# Redesigning a nanobody against a polyhydroxyalkanoic acid system protein

The target was a polyhydroxyalkanoic acid system protein from Bacteroidota.

Target sequence: MKVTIPHSHTKEEAVLRIKSLLTELKTKYADRIRNVQETWEGDRGNFSMSLGSFSASGIIDVHPSDVEVNIDLPFFASMFSKQISNLIEEEAKKVLS

Starting nanobody, numbered sequentially rather than by an antibody scheme: QVKLEESGGGLVQAGGSLRLSCAASGSTFGLNGMGWFRQAPGKEREFVADIGLDGGKTYYADSVKGRFTIYRDNYKNTVYLQMNSLKPEDTAVYYCNALRIRELYYYWGQGTQVTVSS

A model of the two together, with the target as the first chain:
Amino acid sequence: MKVTIPHSHTKEEAVLRIKSLLTELKTKYADRIRNVQETWEGDRGNFSMSLGSFSASGIIDVHPSDVEVNIDLPFFASMFSKQISNLIEEEAKKVLS
Amino acid sequence: QVKLEESGGGLVQAGGSLRLSCAASGSTFGLNGMGWFRQAPGKEREFVADIGLDGGKTYYADSVKGRFTIYRDNYKNTVYLQMNSLKPEDTAVYYCNALRIRELYYYWGQGTQVTVSS
């Protein structure tokens, strides 16, 4: 599943804003998500998490004019990909605006 | 705050059938899906089946495909698991679950025991 969010910041500023969002989400949902992993190599972030028995992982690529999020979902969660994409787009737009 | 209540478990001979029910109550608006997991003694909880509450799309674990059917009551927040051709390997506690993506929340029932004798 792929979501692309445009931005008009520098690439470095966009990276900082995305990292700040991830920190905020970890705090906000600390009572619901488990096993959160986040690592960065320059402008590429890798993450994984668990929500009950549901798990997800993904790659965040920050480009000069957009942010590309690629998420791997278990097969049984693929029916929710549209709702998940909408949530990601909403949250990323808030911090990239 | 969603409450899930399972029913329909019990003892059945191999080759038999059972139907599990899971009724959701409370703040059920906006639930995206409901489903079933099971846990046998000494094993991890494993996925069995789920159903999307908007479109009714279903998914099954390979181990139950063709034997189990998940379906919902369109006018109630209730899902059913029809279990046919039961095997001793299907013996487990069956847990209902529900997903609300907007809040990143997974709700779980307390479970119902299914025991399949040979």

All structures and shifts in binding described here were computed, and none was measured.

## Trial 1: Y59N and Y105N

Changing the starting nanobody by Y59N in CDR2 and Y105N in CDR3 was predicted to be neutral. Tyr59 had lain against the target's Phe75, Phe76 and Met79 and hydrogen-bonded to Ser78, whereas the smaller Asn59 reached only Phe75. Asn105 replaced a packing contact with target Arg32 by a hydrogen bond, which may have offset the loss. The starting design remained the incumbent.

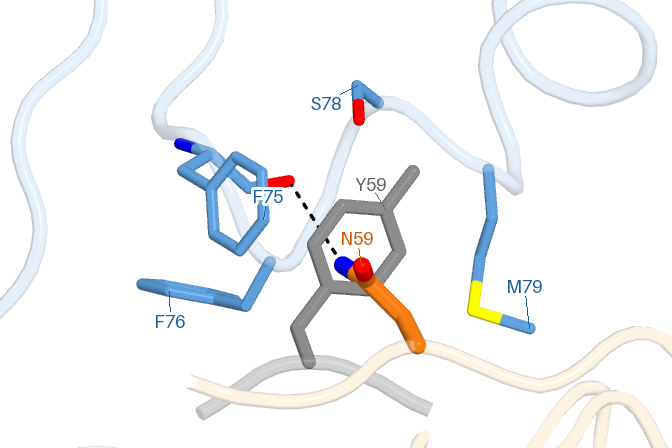
Y59N beside target Phe75, Phe76, Ser78 and Met79, with the old side chain gray, the new one orange and target residues blue. Only one of the repeated predictions is pictured each time, with dashes for its possible hydrogen bonds; some don't hold up in repeat predictions, and the text doesn't count them.

## Trial 2: I101S

With I101S in CDR3, the modelled interaction got weaker. Ile101 had nestled against Phe80, Gln83 and Ile84 on a helical part of the target, and the serine variant could not be placed reliably. A short hydroxyl side chain probably left too much of that greasy surface uncovered. Ile101 stayed.

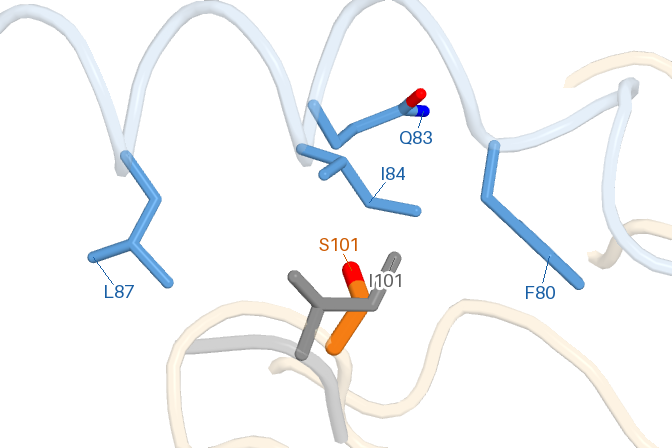
I101S laid onto the earlier design's pose, near target Phe80, Gln83, Ile84 and Leu87.

## Trial 3: D54E and Y59D

The CDR2 pair D54E and Y59D came out behind in the prediction and was dropped. Binder Asp54 had only grazed target Gln83, while Tyr59 had covered Phe75, Phe76 and Met79. The variant had no dependable binding mode. A carboxylate beside those nonpolar side chains seemed the likelier problem, though the changes were not tested separately.

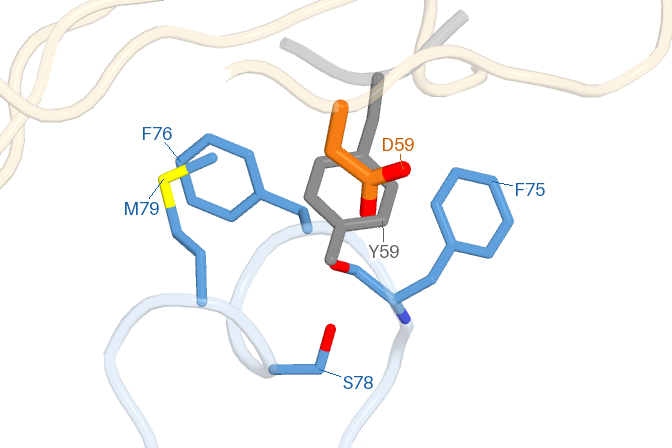
Y59D with target Phe75, Phe76, Ser78 and Met79.

## Trial 4: Y106V

Y106V, in CDR3, was predicted to be beneficial. Tyr106 had rested on target Phe54, and the valine kept that contact while also meeting Leu51. Both target residues lie in strands, and a compact, branched side chain apparently fitted against them better than a long phenolic one. This variant became the incumbent.

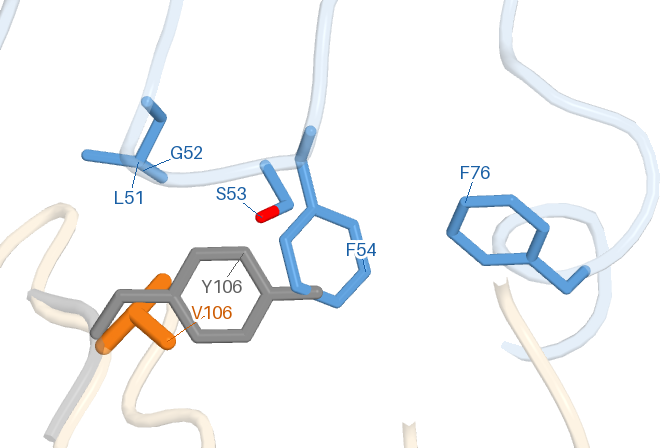
Y106V with target Leu51, Gly52, Ser53, Phe54 and Phe76.

## Trial 5: L104I

The CDR3 change L104I weakened the modelled interaction. Isoleucine touched target Tyr29 and Leu51 just as leucine had, but the binder's nearby Val106 lost its contact with Leu51. Moving the branch closer to the backbone may have disturbed how these loop residues shared the surface. Leu104 was retained.

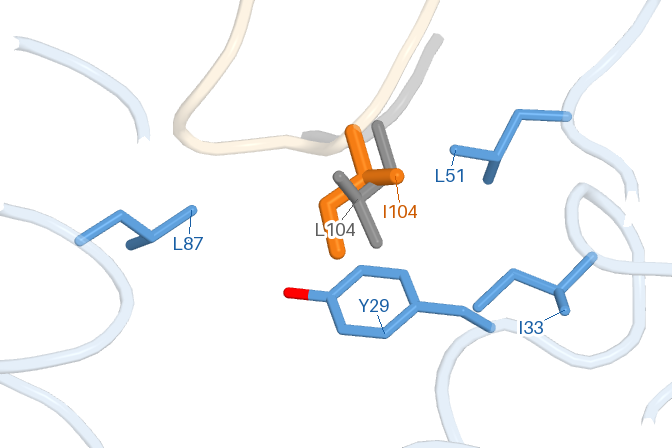
L104I with target Tyr29, Ile33, Leu51 and Leu87.

## Trial 6: Y59D and N97K

Combining Y59D with N97K in CDR3 was predicted to be strongly deleterious. In the incumbent, Tyr59 leaned on target Phe75 and Phe76, and Asn97 just brushed Phe54. No trustworthy complex emerged for the variant. Both changes brought charge to aromatic surfaces, where shedding water would be costly, so either could have been responsible. Neither was kept.

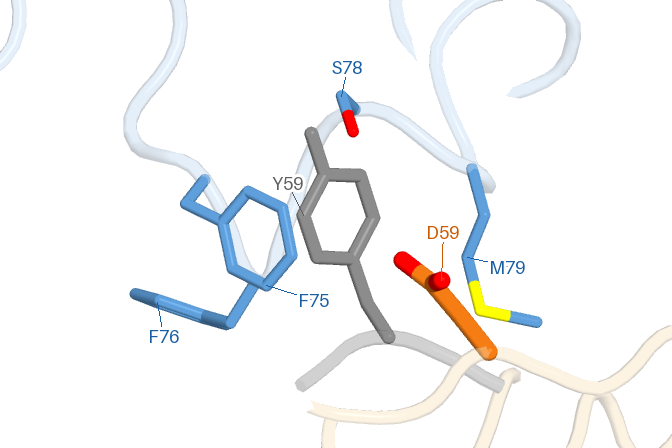
Y59D near target Phe75, Phe76, Ser78 and Met79.

## Trial 7: N97L and L104M

N97L with L104M, both in CDR3, came out behind in the prediction. Leu97 turned a glancing contact into packing against target Phe54 and Phe76, and Met104 added Met49 to Tyr29 and Leu51. Binder Arg102 also gained a backbone hydrogen bond to target Tyr29. However, Tyr59 lost target Phe76, and framework Trp108 shifted from target Ser53 to Phe54. The contacts did not clearly explain the setback, and the incumbent stood.

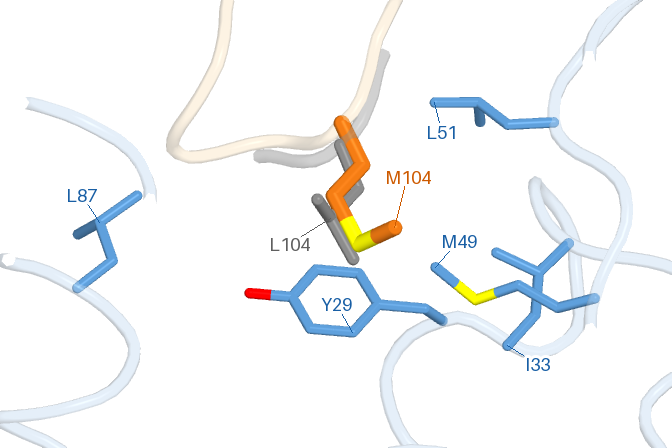
L104M with target Tyr29, Ile33, Met49, Leu51 and Leu87.

## Trial 8: E103Q and Y105E

After the CDR3 changes E103Q and Y105E, the modelled interaction got much weaker. Both original residues had engaged Arg32 in a target loop, Glu103 through a backbone hydrogen bond and Tyr105 by packing. The variant's placement was too uncertain to read contacts from. Glu105 might have been repelled by the neighboring target Asp31, but its effect could not be separated from that of Gln103. Both were discarded.

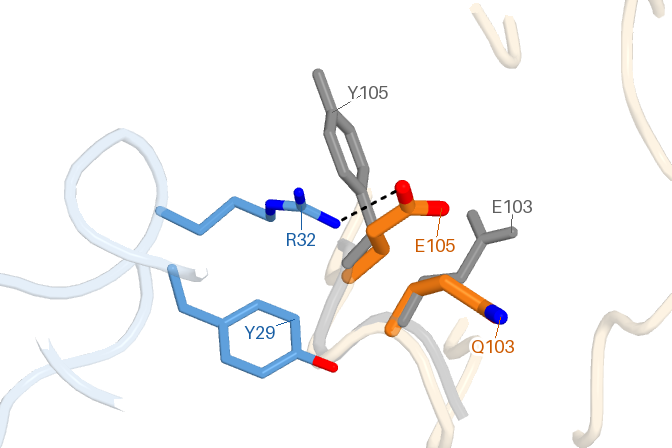
E103Q and Y105E with target Tyr29 and Arg32.

## Trial 9: L99F and I101R

L99F and I101R in CDR3 were together predicted to be highly deleterious and were not adopted. Leu99 and Ile101 had both pressed against target Phe80, with Ile101 extending to Gln83 and Ile84. The variant found no convincing position on the target. A bulky ring could have crowded Phe80, and arginine brought charge to a largely hydrophobic patch.

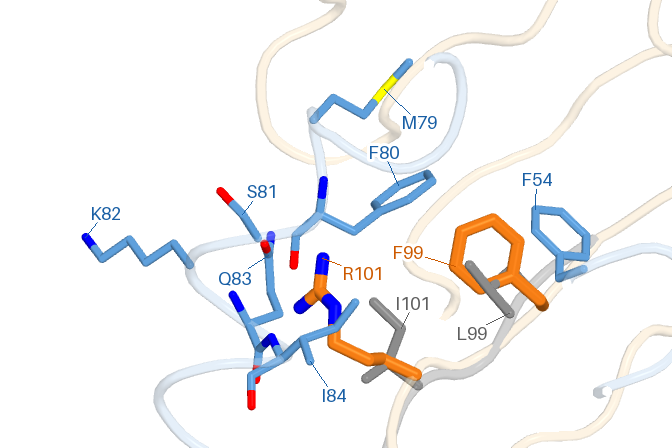
L99F and I101R laid onto the earlier design's pose, near target Phe54, Met79, Phe80, Gln83 and Ile84.

## Trial 10: Y105R

On its own, Y105R was predicted to be neutral. Like the tyrosine, Arg105 lay against target Arg32, and it added a salt bridge to Asp31. It also put positive charge close to Arg32, so attraction and repulsion may have roughly cancelled. The incumbent kept Tyr105.

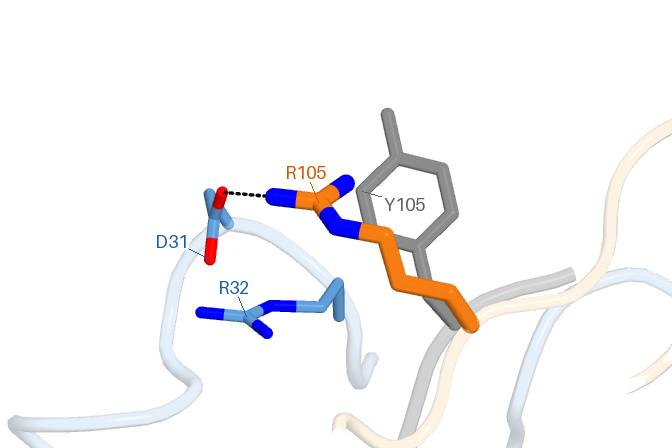
Y105R with target Asp31 and Arg32.

## Trial 11: D50P and Y105K

D50P in CDR2, together with Y105K, left the modelled interaction about the same. Pro50 touched target Phe76 as well as Met79, the partner of Asp50, while framework Phe47 lost target Phe75. Lys105 preserved the packing against target Arg32. This looked like an even exchange of contacts, and the incumbent was unchanged.

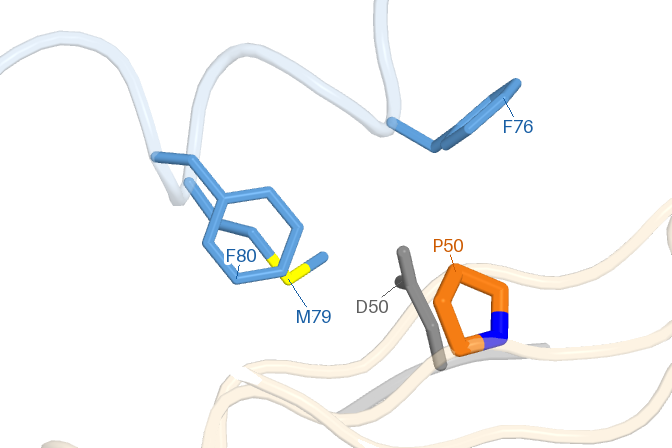
D50P with target Phe76, Met79 and Phe80.

## Trial 12: N32D and L99I

With N32D in CDR1 and L99I in CDR3, the design came out ahead in the prediction. Binder Asp32 stayed against target Phe80, as the asparagine had. Ile99 touched target Phe54 as well as Phe80, and binder Asp50 picked up Phe76. Snugger packing among these phenylalanines was a plausible reason, but neither change could be credited alone. Both entered the incumbent.

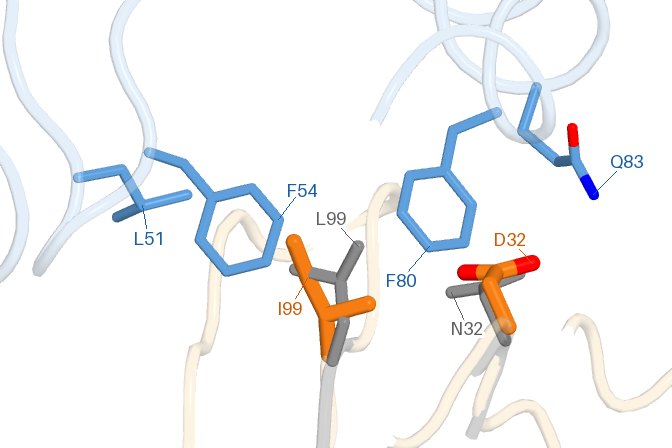
L99I and N32D with target Leu51, Phe54, Phe80 and Gln83.

## Trial 13: G33D

The CDR1 change G33D was predicted to be severely deleterious. Gly33 had made only a faint contact with target Phe80, yet the aspartate variant could not be docked with any certainty. There was probably little room for a side chain here, especially a charged one facing an aromatic ring. The glycine stayed.

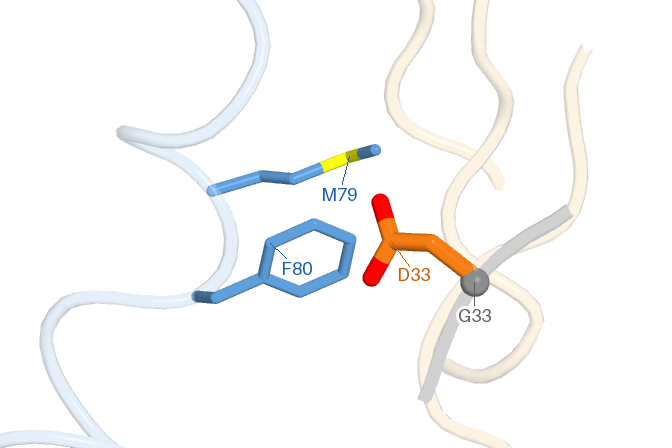
G33D laid onto the earlier design's pose, beside target Met79 and Phe80.

## Trial 14: L53S and Y105R

When L53S in CDR2 accompanied Y105R, the modelled interaction got stronger. Binder residue 53 had no consistent contact with the target as either leucine or serine. Arg105 again bridged to target Asp31 while lying against the like-charged Arg32, and binder Leu104 newly reached target Leu87. Since Y105R had been neutral in an earlier background, the gain may have depended on Ser53 acting indirectly or on the changes adopted in between. The pair was carried forward.

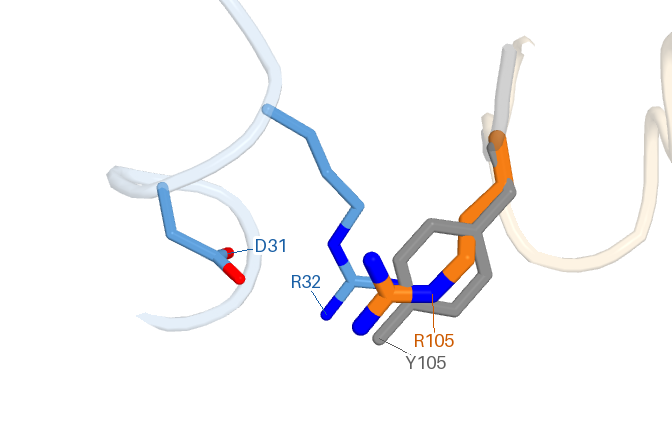
Y105R beside target Asp31 and Arg32.

## Trial 15: I99L and E103Q

Reverting with I99L while adding E103Q came out behind in the prediction. Leu99 still met target Phe54 and Phe80, and Gln103 kept the backbone hydrogen bond to Arg32, but binder Leu104 lost target Leu87. CDR3 may have settled differently, or Glu103's charge may have been useful near target Arg32. The nearly unchanged contacts left the cause open, and the incumbent held.

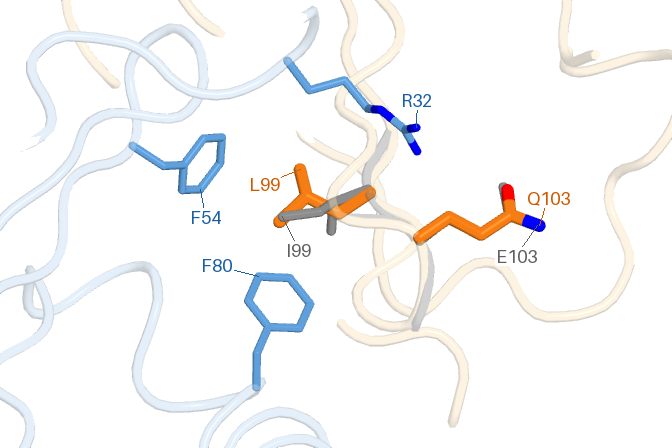
I99L and E103Q with target Arg32, Phe54 and Phe80.

## Trial 16: D32P and D50H

D32P in CDR1 and D50H in CDR2 made the modelled interaction far weaker. Binder Asp32 had contacted target Phe80 and Gln83, whereas proline held no lasting contact. His50 kept target Met79 but lost Phe76. Binder Tyr59 came away from target Phe75 and Phe76, and framework Phe37 from target Ser53, although Trp108 gained Phe54. A constrained CDR1 or a bulkier residue 50 could have displaced this face of the nanobody. Neither change was kept.

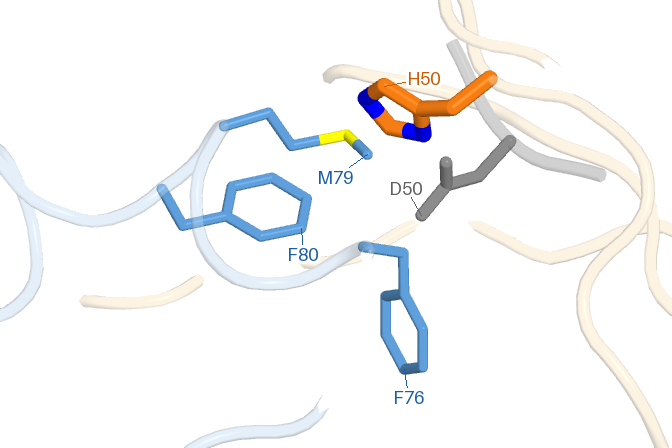
D50H with target Phe76, Met79 and Phe80.

## Trial 17: I51V and I101E

I51V in CDR2 with I101E in CDR3 fell far behind in the prediction. The nanobody took up a different pose, with its residue 51 skimming target Phe75 instead of Met79. Glu101 abandoned the target's Phe80, Gln83 and Ile84 to lie against Ser78 and hydrogen-bond to it. As with serine and arginine, losing the hydrophobic side chain at 101 was a likely cause, although I51V was not tested alone. The incumbent remained.

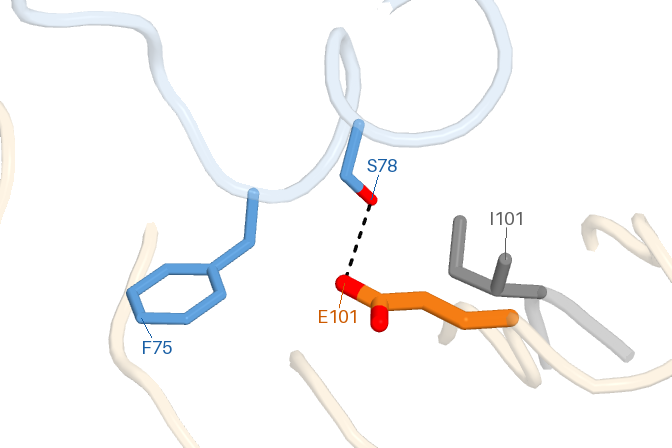
I101E with target Phe75 and Ser78, the old binder laid onto the new pose.

## What the target wanted from a binder

The best design was the one from trial 14, carrying N32D, L53S, L99I, Y105R and Y106V. It came out far ahead of the start in the prediction, with a confidently modelled interface.

Final sequence: QVKLEESGGGLVQAGGSLRLSCAASGSTFGLDGMGWFRQAPGKEREFVADIGSDGGKTYYADSVKGRFTIYRDNYKNTVYLQMNSLKPEDTAVYYCNAIRIRELRVYWGQGTQVTVSS

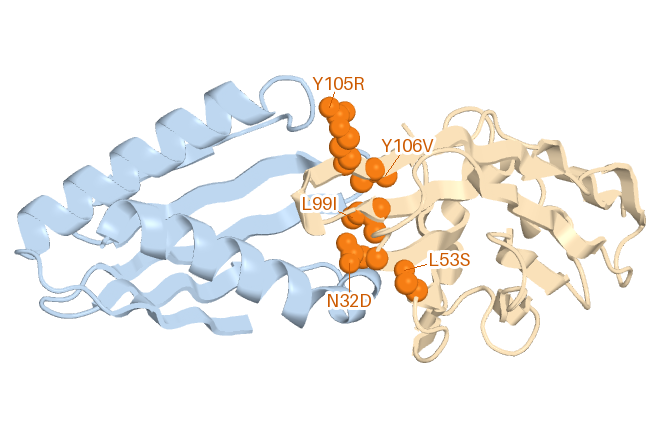
The final complex, with the target pale blue, the binder pale orange and side chains that differ from the start as orange spheres.

The predictions favored closely fitted aliphatic side chains in CDR3. Ile99 spanned the target's Phe54 and Phe80, Ile101 covered Phe80, Gln83 and Ile84, Leu104 met Tyr29, Leu51 and Leu87, and Val106 sat against Leu51 and Phe54. Shape mattered: single changes favored valine over tyrosine at 106 and leucine over isoleucine at 104.

The binder's Phe37, Phe47 and Tyr59 gathered around target Phe76, with Asp50 alongside and Trp108 against target Ser53. The framework residues were never varied, and Tyr59 could give way to asparagine in a neutral pair.

Charge was best accommodated around this hydrophobic core. Binder Arg102 paired with target Glu90 and Arg105 with Asp31, while Glu103 made a backbone hydrogen bond to Arg32. Binder Asp32 was also accepted beside target Phe80 and Gln83.

The predictions argued against polar or charged residues at binder position 101 and against aspartate in place of Gly33. With less certainty, since they came in pairs, they also disfavored Pro32, His50, Asp59, Lys97, Phe99, Gln103 and Glu105. Extra hydrophobic contact did not guarantee a predicted gain, and the favored designs added it while preserving the surrounding fit.